User: Which surface of the target, a colicin from Pseudomonadota, does this minibinder cover?

Target: MRTLPDWLVLCVWHALIGEIYPAIRAIALSLSDDRKLFICYYLDRHPKEFDWDSLEVVATNISASIGKEKISYIDIECKFSMGPIGSLDCFGGFAYCRRQYDLWAQMRQMKLSLKSPAECEYRFCRLLQRNQPAP

Starting binder: MSAEQRRVAAAAYVRWLASGGRPVEVTHDNIRVHAGLDEDTGLLKIIVAFKPEDGRRRIETYDLPLN

Here is the predicted structure of the unmutated complex.
Amino acid sequence: MRTLPDWLVLCVWHALIGEIYPAIRAIALSLSDDRKLFICYYLDRHPKEFDWDSLEVVATNISASIGKEKISYIDIECKFSMGPIGSLDCFGGFAYCRRQYDLWAQMRQMKLSLKSPAECEYRFCRLLQRNQPAP
Amino acid sequence: MSAEQRRVAAAAYVRWLASGGRPVEVTHDNIRVHAGLDEDTGLLKIIVAFKPEDGRRRIETYDLPLN
């Protein structure tokens, strides 16, 4: 059941124009046999009310443009994710994916330039000190 | 539509009439209702956004004839 109809993809893409912001890593969709649409934002930080409200605007605009015979209701969700985009559940497919950089290749280059392994561990511990509670 | 949703939707409908048919939004607790005319169909769209128990938000649409 992984077929997203063309009308849905186009409608979603139009609703996303001007709505995508840097924290969004990917947007996944599914449309069930009984016309239930699900839209998921994968974010690179913990979701805040702003993120839920932003996705709700997208869903409201889709609902305003699509008849009840095609979509009965829309469920939305915002999730924090840190894993590679390829490991994320895309449900029926992604409507958007942010460009992903290979952080491990960058970390390997940094490791080659460091003087000692103890310095790497120290820097990591200092990064943890900047830890903030999710909102 | 739940009883609480119907009450908020009724408030949105009244405001929509008072606006002269301009889109309106009414919020009460976890329920947000948008009301607006679909000029392509002539139907009044009532769009209800709320939080069901499973931690998601849900958006439901009701297309109402005006005649």

Expert: It covers a helix and the strand beside it. The target's helix runs from an acidic patch (E49, D53, E56) past A59, T60, S63 and A64, while its strand presents Y73 through E77. The binder's fourth strand pairs with that strand, and its sheet lies over the helix. All structures and binding effects here are a model's predictions, presumably reasonable but not measured.

User: What happens with I59V and E60G together in the binder?

Expert: Predicted binding is weaker. Originally, I59 rests against the target's A59 and I76, and E60 against its Y73. Both side chains shrink, plausibly losing packing, but the variant has no reliable placement, and neither change can be blamed alone.

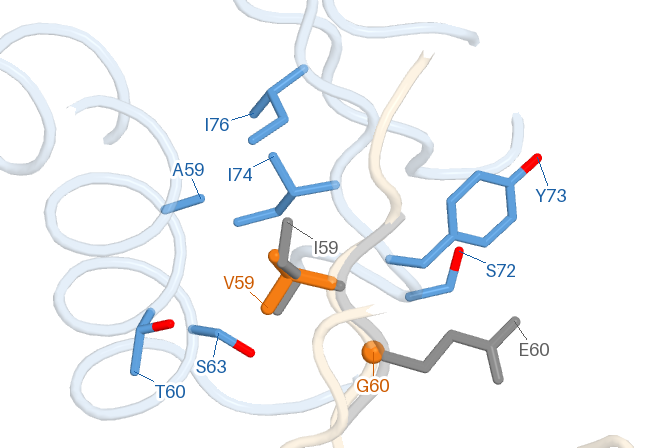
I59V and E60G near the target's A59, Y73 and I76, with old side chains gray, new ones orange and target residues blue. Only one of the repeated predictions is pictured each time, with dashes for its possible hydrogen bonds; some don't hold up in repeat predictions, and the text doesn't count them.

User: What about P52L?

Expert: This variant is predicted to bind more tightly and becomes the incumbent. Proline in the binder's third strand makes no steady target contact, and leucine only grazes the target's D75. The binder's R32 also gains a salt bridge to the target's D53. Leucine may suit the strand better, making the benefit indirect.

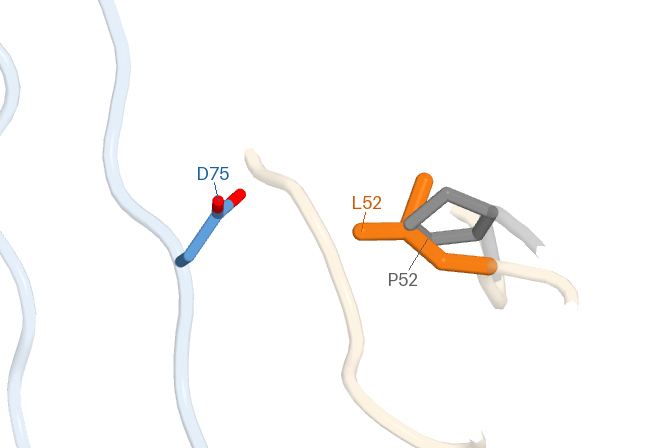
P52L beside the target's D75.

User: And R32Y?

Expert: Predicted binding is much weaker. The binder's R32 pairs with the target's D53 and E56, and with tyrosine the model finds no convincing arrangement. A neutral ring presumably cannot replace a positive charge facing these carboxylates.

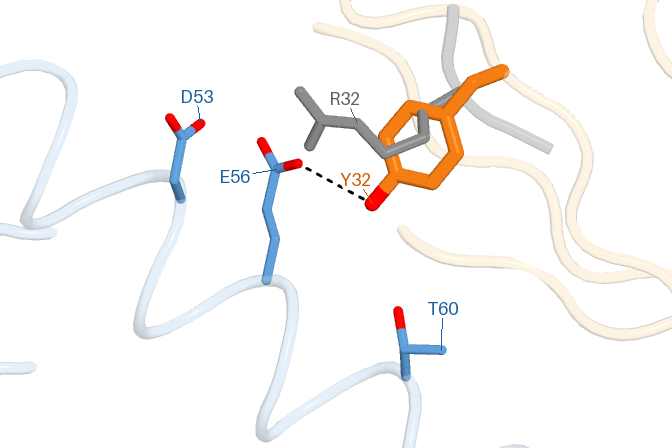
R32Y near the target's D53, E56 and T60.

User: How does R58L fare?

Expert: It is predicted to bind far more weakly. The binder's R58 lies against the target's Y73 and forms a salt bridge with its D75. Leucine offers greasy surface but cannot make that bridge, a possible reason why its placement is uncertain.

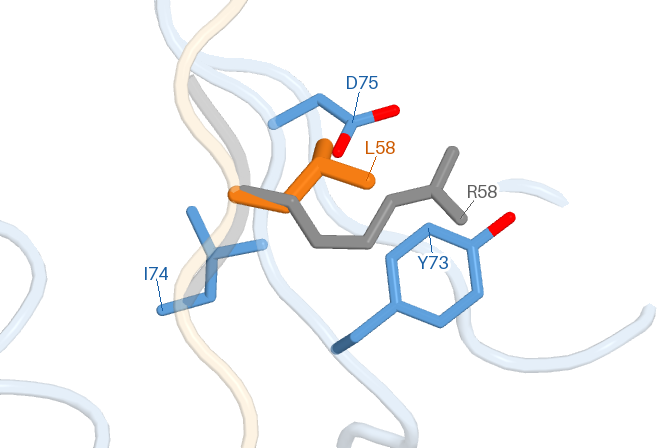
R58L, laid onto the earlier design's pose, near the target's Y73 and D75.

User: What does I47W do?

Expert: It greatly weakens predicted binding. The binder's I47 fits against the target's T60, S63 and A64. Tryptophan keeps T60 and hydrogen-bonds to S63, but loses A64. The binder's H34, K45 and R57 also lose contact with the target's T60, A64 and D53, respectively, suggesting that the bulky ring props the sheet away from the helix.

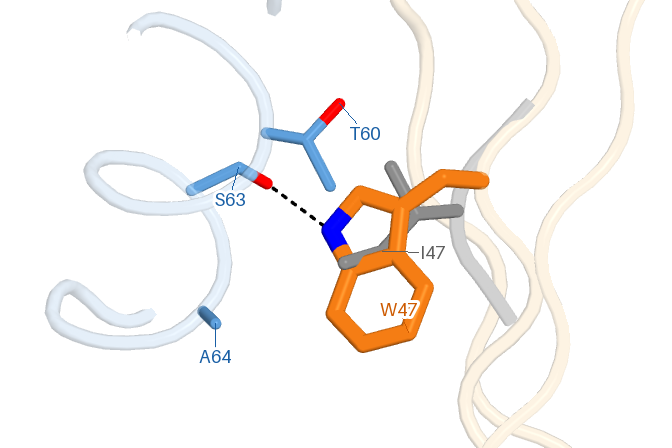
I47W against the target's T60, S63 and A64.

User: And I59N?

Expert: Predicted binding is far weaker. Asparagine keeps the backbone hydrogen bond to the target's I74 and adds a bond to its T60, but gives up isoleucine's packing against the target's A59 and I76. The binder's I47 also loses the target's T60, and its T61 loses the target's S63. A polar amide seems poorly suited to this hydrophobic spot.

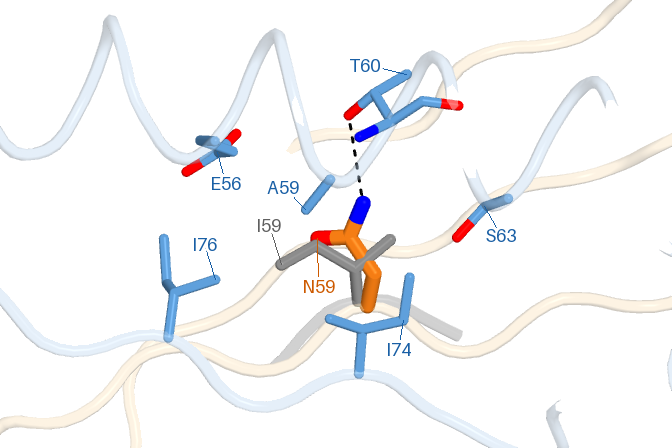
I59N among the target's A59, T60, I74 and I76.

User: What about G55M with T61N?

Expert: The pair is predicted to bind much more weakly. In the incumbent, G55 just brushes the target's W52, while T61 hydrogen-bonds to the target's S63 and, through backbone, to its K68. The variant cannot be placed reliably. Lost glycine flexibility or disturbed hydrogen bonding could each be responsible.

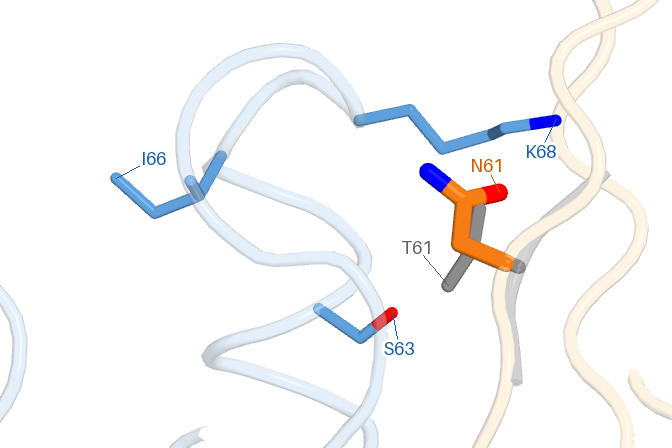
T61N near the target's S63, I66 and K68.

User: How about L52E?

Expert: Predicted binding is weaker. Where the binder's leucine lightly touches the target's D75, glutamate brings a like charge close, so repulsion is the likely cause.

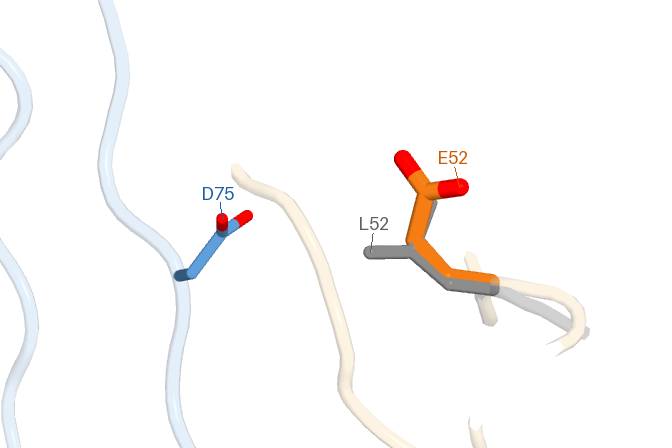
L52E beside the target's D75.

User: And K45R?

Expert: Predicted binding is stronger, and this becomes the incumbent. The binder's lysine simply leans on the target's A64. Arginine keeps that contact and hydrogen-bonds to the backbone of the target's S63, A64 and I66. Its guanidinium probably suits the carbonyls exposed where the helix ends, outweighing the lost bond between the binder's T61 and the target's S63.

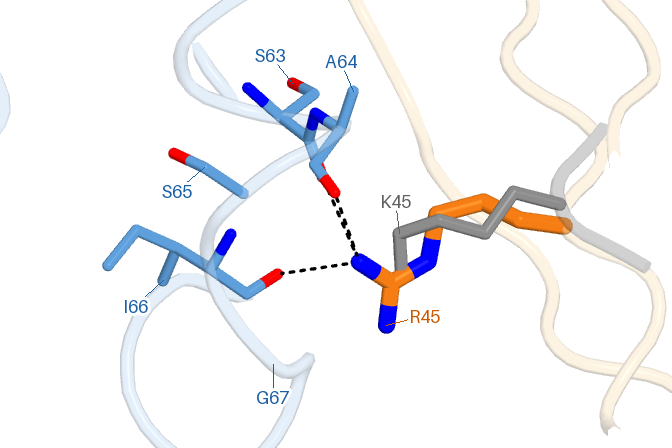
R45 of the K45R variant near the target's S63, A64 and I66.

User: What comes of R58Y?

Expert: It is predicted to bind far more weakly, with no dependable pose. Tyrosine could in principle stack on the target's Y73, but cannot reproduce arginine's salt bridge to the target's D75.

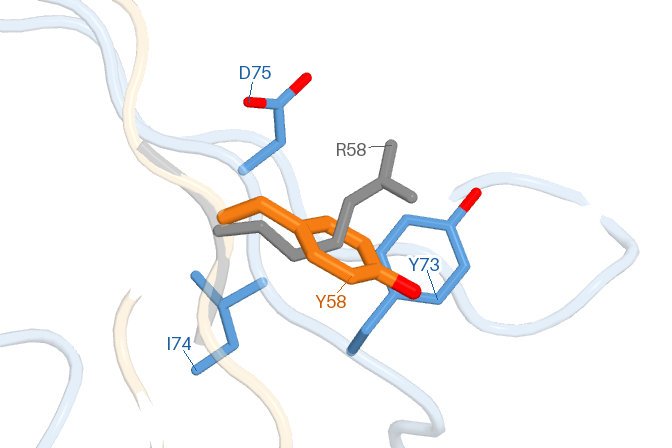
R58Y near the target's Y73 and D75.

User: And R58K?

Expert: Here too, predicted binding is much weaker and the placement uncertain. Lysine retains the charge, so charge alone is insufficient. With leucine and tyrosine also faring badly, the inference is that arginine's long reach and flat guanidinium let it engage the target's Y73 and D75 together.

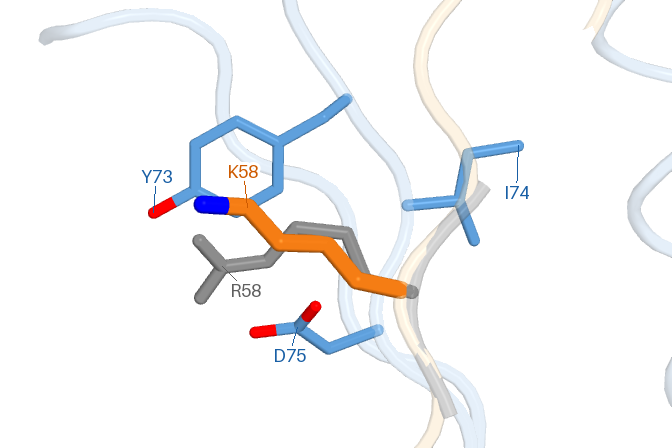
R58K, laid onto the earlier design's pose, near the target's Y73 and D75.

User: What does G21R do?

Expert: The variant is predicted to bind more tightly and takes over as the incumbent. Neither residue in this binder loop touches the target steadily, so the contacts do not explain the gain.

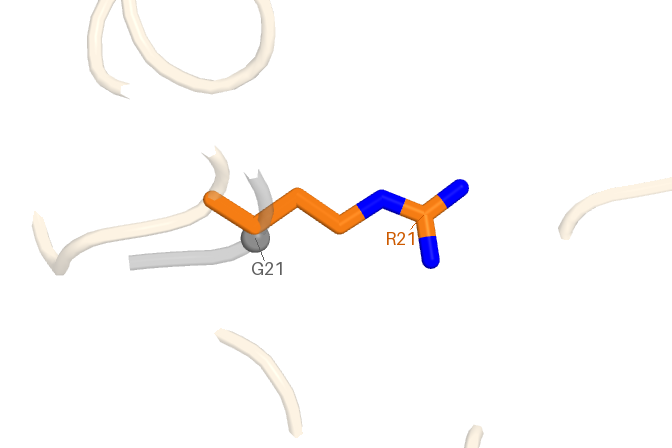
G21R, with no target residue close enough to draw.

User: How about G36F with D38A?

Expert: Predicted binding is stronger, so both changes carry forward. In the binder's second strand, F36 now covers the target's A64, which glycine does not reach. Position 38 has no steady target contact before or after. The added hydrophobic contact is a plausible cause, but no variant separates the changes.

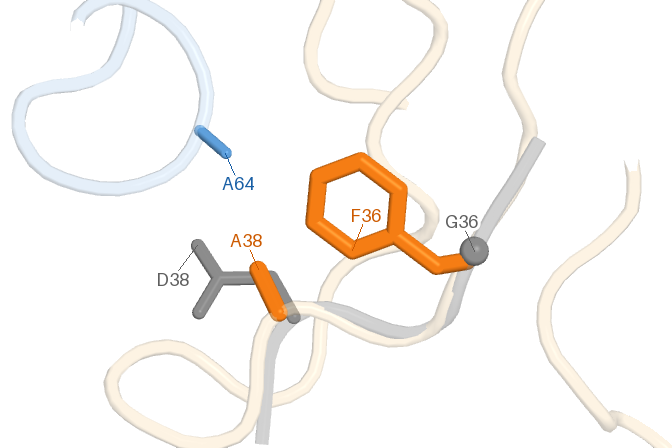
G36F and D38A, with the target's A64.

User: And R45Q?

Expert: It is predicted to bind more weakly. In the incumbent, R45 hydrogen-bonds to the backbone of the target's A64, whereas glutamine only skims the target's S63 and A64. Arginine's advantage over both glutamine and lysine may lie in combining reach with a broad hydrogen-bonding tip.

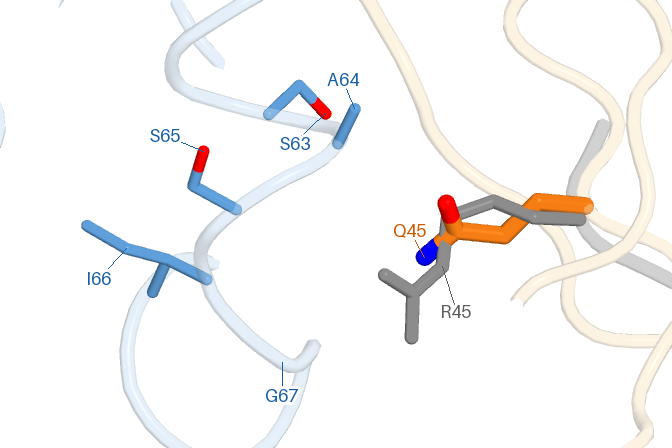
R45Q near the target's S63, A64 and I66.

User: What about R15E with D29G?

Expert: Predicted binding is about the same, and the incumbent stays. These positions, in the binder's helix and a loop, have no steady target contact in either design.

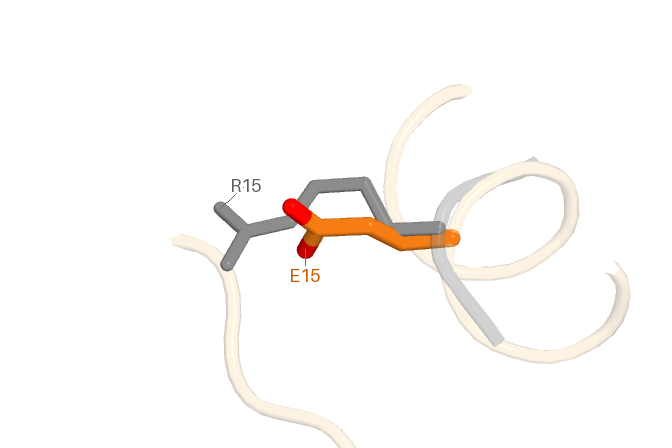
R15E, with no target residue close enough to draw.

User: And N30D with I46L?

Expert: Predicted binding is essentially unchanged, so neither is kept. Neither position engages the target before or after, although 46 lies between the binder's contacting R45 and I47. Strand side chains alternate direction, so it probably faces away.

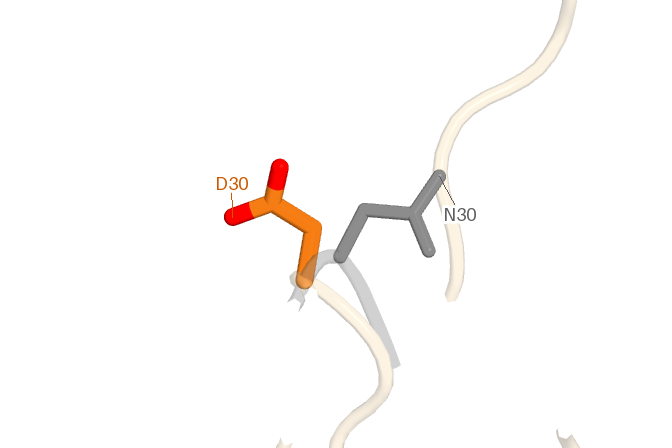
N30D, with no target residue close enough to draw.

User: What happens with R57Q?

Expert: This variant is predicted to bind much more weakly. Glutamine preserves the packing against the target's W52 and I76 and the backbone bond to I76, but loses arginine's salt bridges to the target's E49, D53 and E56. The binder's R32 gains some packing against E56, evidently too little to compensate. Positive charge looks central here.

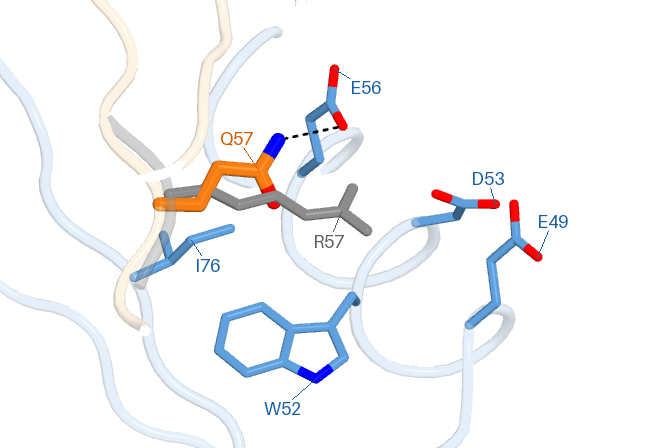
R57Q among the target's E49, W52, D53, E56 and I76.

User: Which design is best overall?

Expert: The incumbent, carrying G21R, G36F, D38A, K45R and P52L. It is predicted to bind far more tightly than the start, with a confidently modelled interface.

Final binder: MSAEQRRVAAAAYVRWLASGRRPVEVTHDNIRVHAFLAEDTGLLRIIVAFKLEDGRRRIETYDLPLN

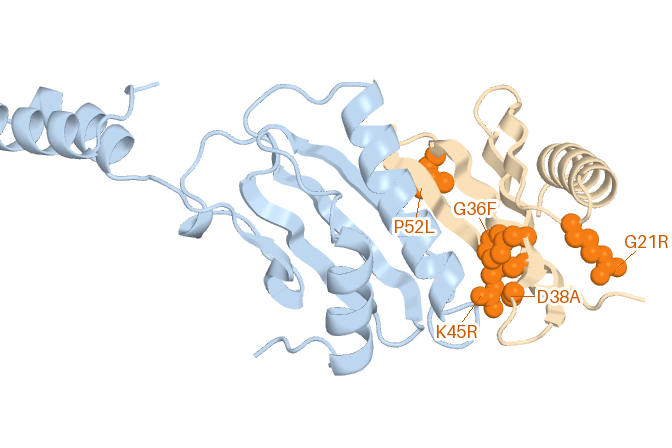
The final complex, with the target pale blue, the binder pale orange and side chains that differ from the start as orange spheres.

User: So what does this target want from a binder?

Expert: The predictions favor a strand paired with the target's I74 and I76 backbone, with arginines around a snug hydrophobic center. The binder's R32 and R57 meet the helix's acidic patch, R58 spans the target's Y73 and D75, and R45 bonds to backbone at the helix's end. The binder's R56 also pairs with the target's E77, though no variant tests it.

In the center, the predictions favor isoleucine at binder position 47, against the target's T60, S63 and A64, and at 59, against its A59 and I76. Leucine is favored at binder position 52, while F36 and T61 make useful-looking contacts whose separate value is unknown.

They disfavor neutral replacements for the tested interface arginines, lysine at 45 or 58, a bulky ring at 47, a polar amide at 59, and negative charge beside the target's D75.